Reading a helical binder for a CobE/GbiG C-terminal domain

The target is a CobE/GbiG C-terminal domain-containing protein from Pseudomonas, and the binder is a 74-residue helical minibinder. The site poses a mixed chemical problem. Greasy target residues such as L8, L71, V75 and L111 lie among acids (E41, D43, E65) and arginines (R52, R58, R66, R110), so a binder must bury apolar surface while pairing charges and satisfying exposed backbone groups.

Target sequence: MPLPIPSLLIAGIGCRRGCSAEHLRALLERTLGEHGRSLAELDALASIDGKRDEPGLRQLATLLERPVHFLAPAVLHDYEPRLLSPSAVALRETGCSSVAEAAALALAERLGGGRADLLGAKRSDDRASIALARLLTERELP

Starting binder sequence: MSEEELEEIKEELLELIEEMMEILEEKGDKISPRFFRYIIYEMNLARSLVENGDDAMENEIHALKDLIEIVKKK

Here is the predicted structure of the unmutated complex.
Amino acid sequence: MPLPIPSLLIAGIGCRRGCSAEHLRALLERTLGEHGRSLAELDALASIDGKRDEPGLRQLATLLERPVHFLAPAVLHDYEPRLLSPSAVALRETGCSSVAEAAALALAERLGGGRADLLGAKRSDDRASIALARLLTERELP
Amino acid sequence: MSEEELEEIKEELLELIEEMMEILEEKGDKISPRFFRYIIYEMNLARSLVENGDDAMENEIHALKDLIEIVKKK
């Protein structure tokens, strides 16, 4: 039986000020690899409006030759019930319990016009968090 | 936002959609099928935002400008 074919794969990223593109790329590759995915399968990056001026995020997008979207906190807030790894620290710092998870879901659903799911809980270290979301196919919808 | 400002944003986004269509006609064979599909998703989102007058249009303008530059360099 064939597996569902992914139609969109989005990485959501939360990061501390000044996090380098090299750090983000390494964490992204690790996160993708844990789910059997490569950088070539990634369609876009997503984060929160407050990170629009982070040079590391923009440099990462340039390296990957993919866009990055910055989403309003109000958009991300609607995703709070669906987060796998909410964090009080993230909530205090950004107004969202997990920027990475919420941004990945929000962008995937906006682009696809349908439902997305997280591949798993965000992967975090001391500087950044990354989560992956994919758009569901019609056969996968409940 | 004033009615004039909203119309200017809609016009800019529509112009970017048209520019992307032209670039895909020129460069479509230079990009992977996966990336081509992604660009189609982006253009569909952009059209929907214009139709709805959605506040997200400014963010989409930035995303399309970035995409256009990526495809131009292929």

In the starting model, helix 2 of the binder supplies R34, Y38, Y41 and L45, and helix 3 supplies N59, A63, L67 and I70. Every structure and every outcome here is computed, not measured, and whether any of these designs really binds is unknown. Each design is compared with the parent, the best design so far.

1. The first design carries D to Q at position 66, on helix 3, and is more likely to bind than the starting design, by the model. The parent's D66 has no steady target contact. Q66 packs against the target's P67, and its side chain hydrogen-bonds to the backbone of V68. A plausible reason is that the neutral amide suits an exposed backbone group here. This design becomes the parent.

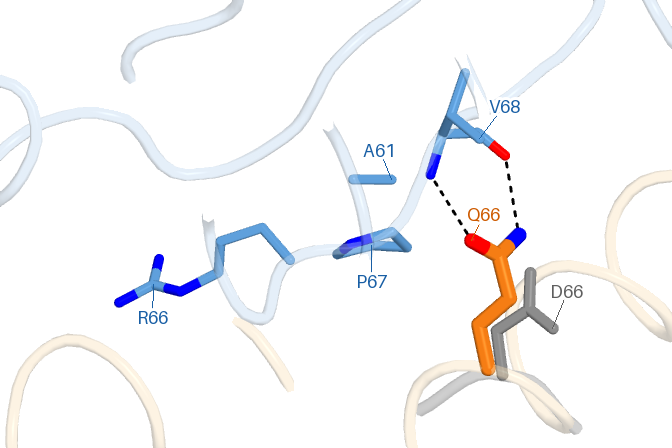
D to Q at position 66, with the old side chain in gray, the new one in orange and target residues A61, R66, P67 and V68 in blue. Throughout, dashed lines are the polar contacts of just the one model drawn; a bond that most other predictions lack is treated as absent in the text.

2. Next comes D to I at position 55, in the loop before helix 3. The mutation is predicted to be neutral, and the parent stays. Neither D55 nor I55 makes a steady contact with the target, which fits the lack of change: the side chain is swapped where the target is not within reach.

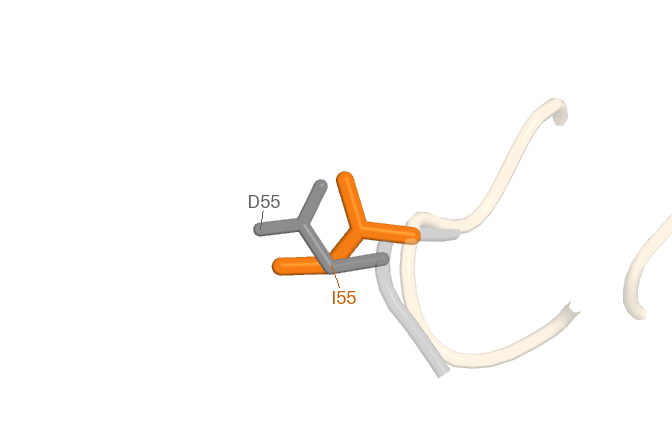
D to I at position 55, with no target residue close enough to be drawn.

3. This design changes R to T at position 34, on helix 2, and is predicted to destabilize the complex severely. In the parent, R34 forms a salt bridge with the target's D43, packs on E41 and hydrogen-bonds to E41's backbone. T34 is short and uncharged, so it cannot replace the salt bridge, a likely part of the loss. The model settles on no reliable placement for this variant, so its new contacts cannot be read. The parent is kept.

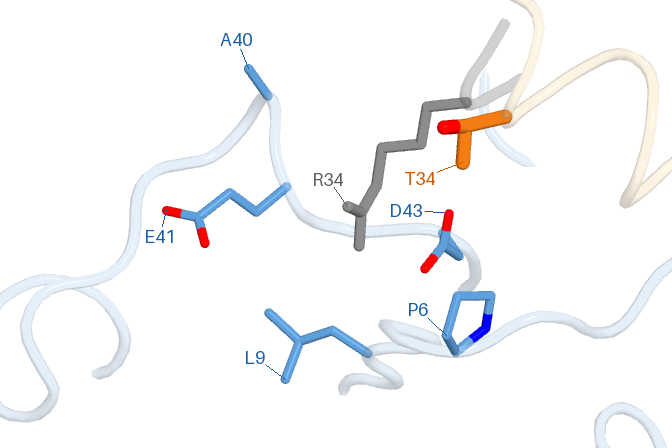
R to T at position 34, near target residues P6, L9, A40, E41 and D43.

4. The same position now goes from R to L. Predicted affinity decreases sharply, and the parent stands. L34 has more apolar bulk than threonine but still no charge to offer D43 and no polar group for the backbone of E41. That missing polarity probably matters, though again the predicted pose is too uncertain to show what L34 does.

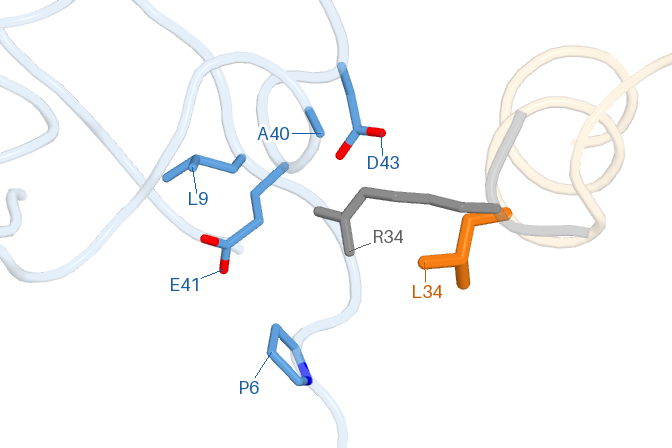
R to L at position 34, laid onto the earlier design's pose, near target residues P6, L9, A40, E41 and D43.

5. Two mutations arrive together: Y to F at position 41, on helix 2, and Q to E at position 66. The pair comes out far behind in the prediction, so the parent remains. F41 still packs on the target's L8 and G112, trading L135 for P6. E66 keeps the hydrogen bond to the backbone of V68 but loses its packing on P67. These modest changes do not explain so large a drop, and the pair cannot be separated.

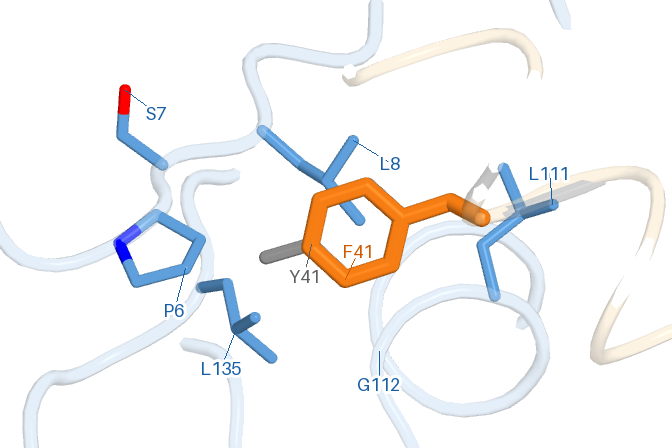
Y to F at position 41, near target residues P6, S7, L8, L111, G112 and L135.

6. This design pairs F to M at position 35 with I to L at position 40, both on helix 2. Together they are predicted to be about neutral, and the parent does not change. F35 packs on the target's R66, whereas M35 only grazes E65 and R66. Position 40 has no steady target contact before or after. The weakened touch at R66 apparently costs little in this pairing.

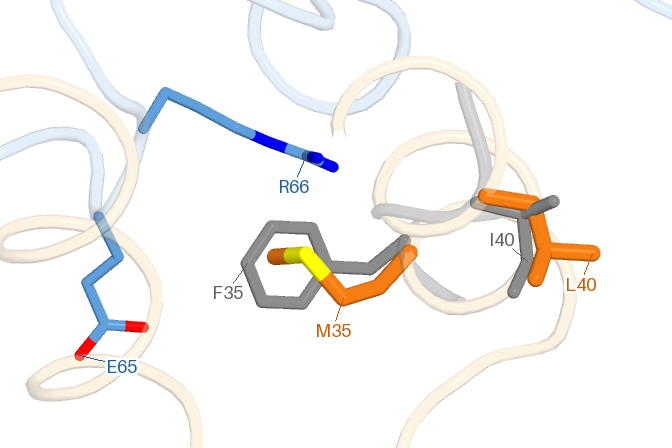
F to M at position 35 and I to L at position 40, near target residues E65 and R66.

7. Here Y becomes R at position 41, and the design comes out ahead in the prediction. Y41 packs on the target's L8, G112 and L135. R41 keeps only L8 but adds a side-chain hydrogen bond to the backbone of P6. Arginine's long chain can lie against an apolar residue while its charged end stays polar, which may suit this edge of the site. The mutation is carried forward in the new parent.

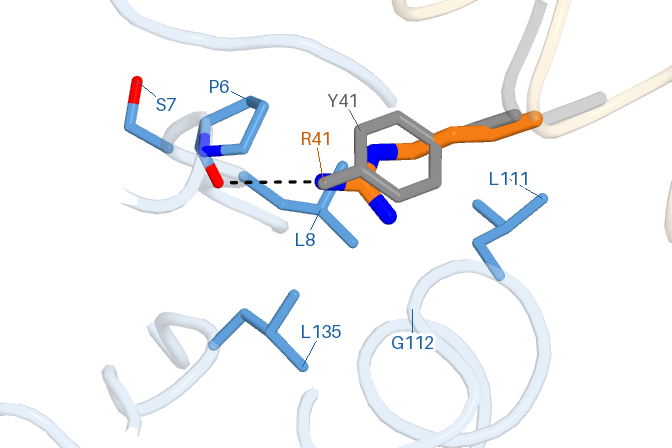
Y to R at position 41, near target residues P6, S7, L8, L111, G112 and L135.

8. Position 34 is changed again, from R to N, and this design is less likely to bind, by the model. In the current parent, R34 also hydrogen-bonds to the target's S7, besides its contacts with E41 and D43. N34 makes no steady contact at all. Asparagine is polar but shorter and uncharged, which probably leaves D43 without a partner. The parent is retained.

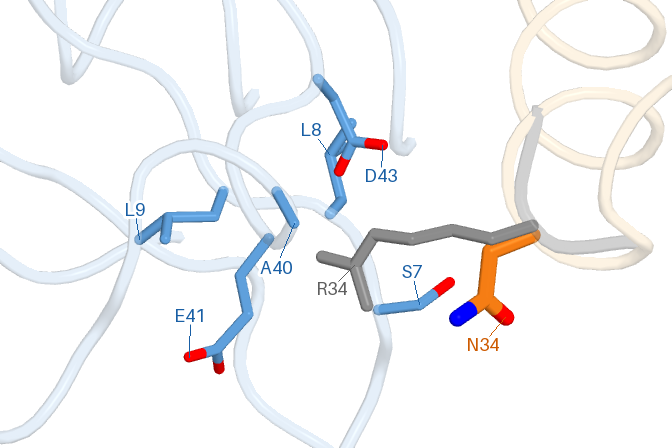
R to N at position 34, near target residues S7, L8, L9, A40, E41 and D43.

9. I to K at position 70, near the end of helix 3, is predicted to be strongly deleterious. I70 packs on the target's E65 and R66, while K70 places its positive charge close to that of R66. Repulsion between like charges is a reasonable explanation. Contacts also vanish elsewhere: F35 leaves R66, L45 leaves R110 and A63 leaves H69. The parent stays in place.

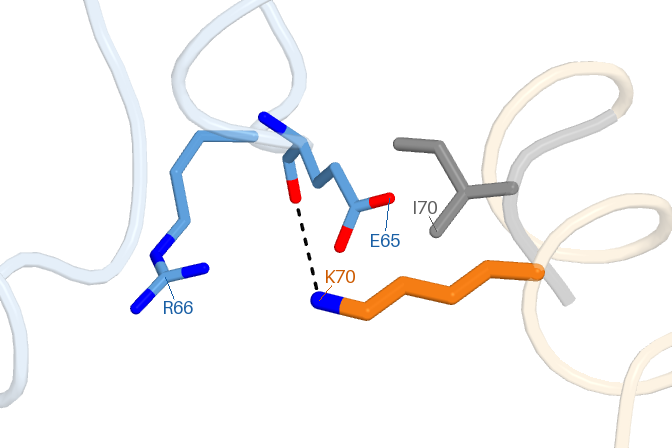
I to K at position 70, near target residues E65 and R66.

10. The next design combines A to P at position 56, early in helix 3, with Q to H at position 66. Predicted affinity falls a long way, and the parent is kept. A56 only grazes the target's R110, and P56 has no steady contact. H66 packs on A61 but gives up both P67 and the hydrogen bond to the backbone of V68. That lost bond may contribute, but the two mutations cannot be judged apart.

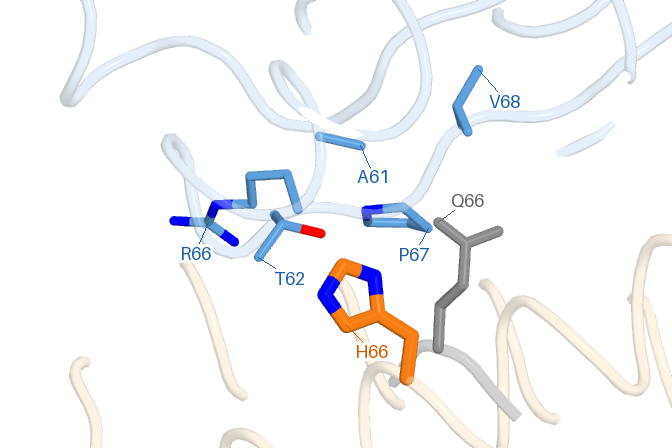
Q to H at position 66, near target residues A61, T62, R66, P67 and V68.

11. At position 41, R now becomes I, and the complex is predicted to be less stable. I41 packs on the target's L111 but loses L8 and the hydrogen bond to the backbone of P6. An isoleucine side chain cannot form hydrogen bonds, so the new apolar contact may not make up for the lost polar one. The parent stands.

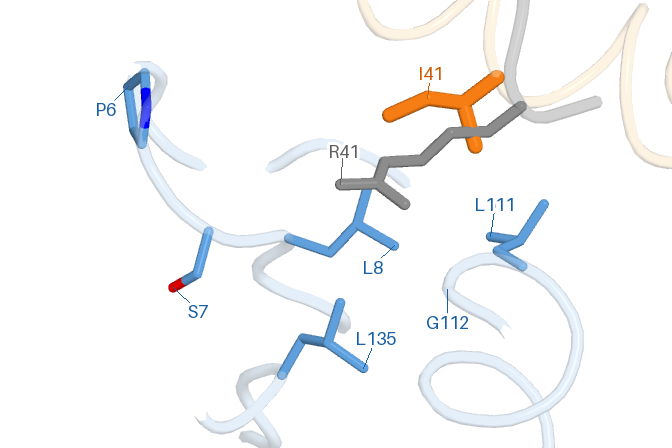
R to I at position 41, near target residues P6, S7, L8, L111, G112 and L135.

12. This design takes Y to M at position 38, in the middle of helix 2, and falls far behind its parent in the prediction. Y38 packs on the target's L8, D43, A44, P67 and L111; M38 keeps only D43 and P67. Q66 also loses its packing on P67. The thinner contact may contribute, though contacts alone do not show why the drop is so large. The parent is unchanged.

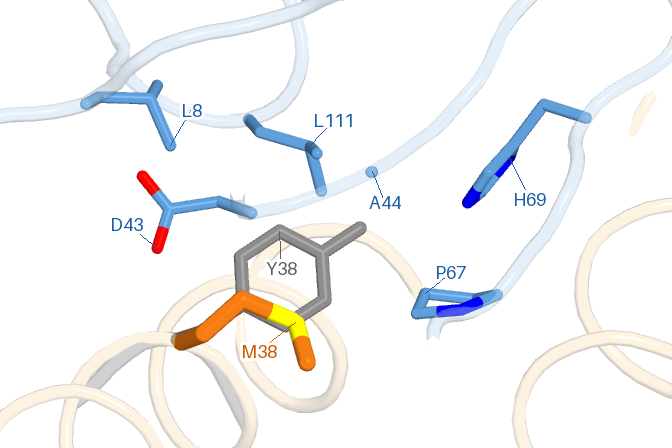
Y to M at position 38, near target residues L8, D43, A44, P67, H69 and L111.

13. Y to H at position 38 comes with E to V at position 60, on helix 3. The model expects this pair to bind much less well, and the parent remains. H38 hydrogen-bonds to the backbone of the target's D43 and packs on D43, but loses the apolar contacts with L8, A44, P67 and L111. Both E60 and V60 merely graze H69. The binder's H62 gains a hydrogen bond to R58, evidently without rescuing the design. The smaller ring at 38 may be part of the cost, but the pair leaves its share open.

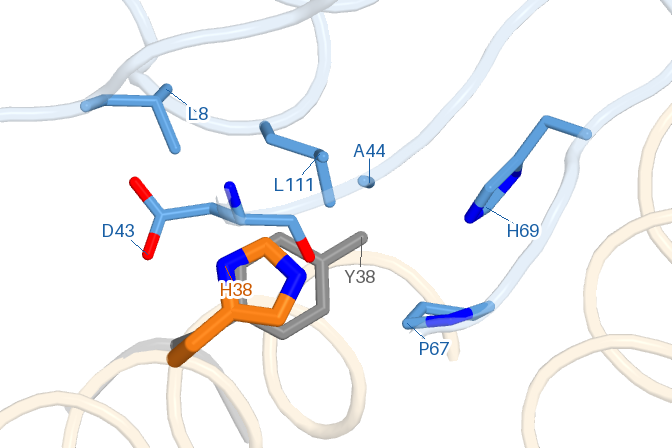
Y to H at position 38, near target residues L8, D43, A44, P67, H69 and L111.

14. E to V at position 60 is now made alone, and it is predicted to be deleterious, so the parent holds. The contacts offer no explanation, since both side chains only graze the target's H69. The result does show that this mutation carries a predicted cost of its own. The preceding pair fared worse still, which suggests that H at position 38 adds to the harm.

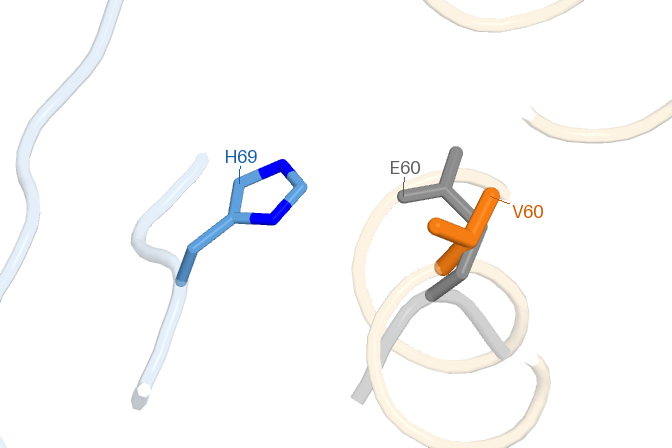
E to V at position 60, near target residue H69.

15. A to Q at position 56 is predicted to stabilize the complex, and this design becomes the parent. A56 barely reaches the target's R110. Q56 packs on L71, V75 and R110, and its side chain hydrogen-bonds to the backbone of A72. The longer, polar side chain probably lets the helix reach a surface that alanine leaves uncovered. Elsewhere, Y38 gains a hydrogen bond to H69 and D54 a salt bridge with R110.

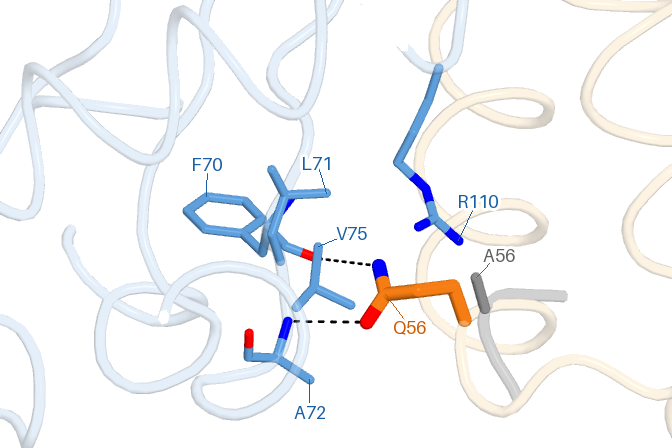
A to Q at position 56, near target residues F70, L71, A72, V75 and R110.

16. Two mutations come together: D to I at position 55 and H to D at position 62, on helix 3. The pair is predicted to be beneficial and is carried forward as the new parent. I55 now packs on the target's V75, which it did not do in the earlier background. D62 exchanges H62's packing on F70 for a salt bridge with R58. Opposite charges at R58 are a sensible contributor, but the gain belongs to the pair.

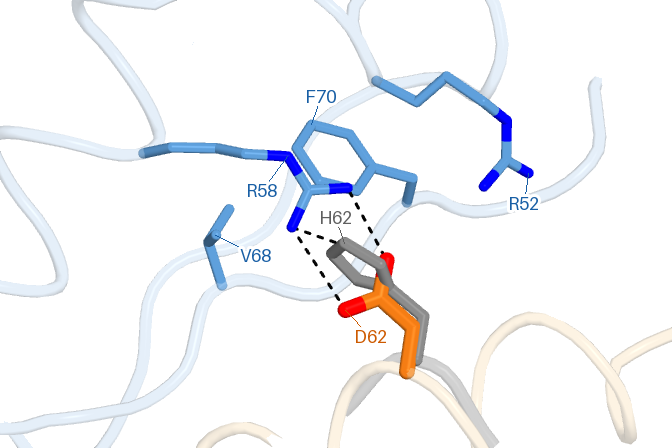
H to D at position 62, near target residues R52, R58, V68 and F70.

17. Y to M at position 38 returns in this newer background, and this time the model sees practically no difference from the parent, which stays. M38 again keeps D43 and P67 while losing L8, A44 and L111. The local change matches the earlier attempt, so those contacts cannot by themselves account for the earlier drop. Perhaps the contacts since added on helix 3 make the complex less dependent on Y38.

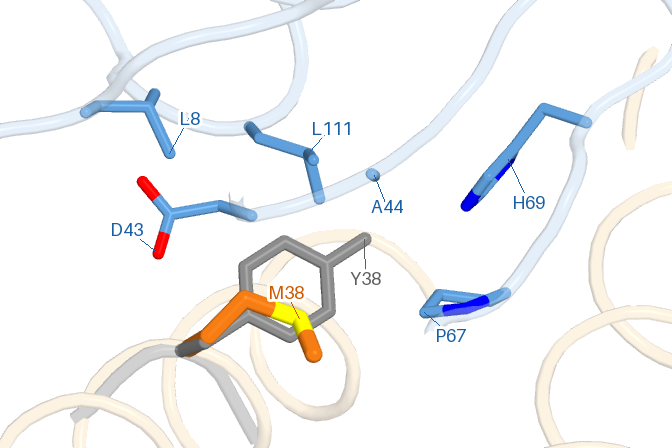
Y to M at position 38 in the later background, near target residues L8, D43, A44, P67, H69 and L111.

The overall best is therefore the design from paragraph 16. It carries Q66, R41, Q56, I55 and D62, and is predicted to be far more likely to bind than the starting design.

Final binder sequence: MSEEELEEIKEELLELIEEMMEILEEKGDKISPRFFRYIIREMNLARSLVENGDIQMENEIDALKQLIEIVKKK

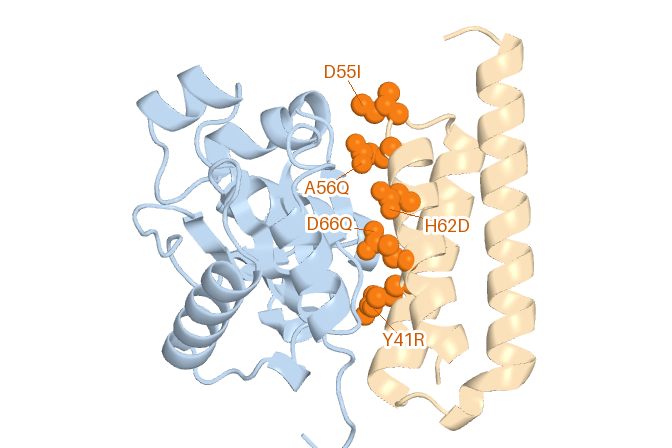
The whole final complex, with the target in pale blue, the binder in pale orange and the side chains that differ from the start as orange spheres.

What this target wants from a binder, as far as the predictions go, is an apolar core edged with well-placed polar groups. At position 34 they favor arginine, facing E41 and D43; T, L and N all lose ground. At 41 they favor arginine over tyrosine and isoleucine, perhaps because it serves both L8 and the backbone of P6. At 56 and 66 they favor glutamine, long enough to pack and polar enough to reach target backbone. The P, E and H variants at these two positions were tried only in losing pairs, so their separate costs are unknown. Position 70 calls for an apolar side chain, and a positive charge beside R66 is best avoided. D62 opposite R58 and I55 against V75 look useful together, although I55 alone was neutral in an earlier background. Y38 covers the most target residues, yet its predicted importance depends on the rest of the interface: M is costly in one background and neutral in another. E60 is better kept, for reasons the contacts do not reveal. The broader lesson is to match charge and reach to each neighbor, and to retest a mutation when its surroundings change.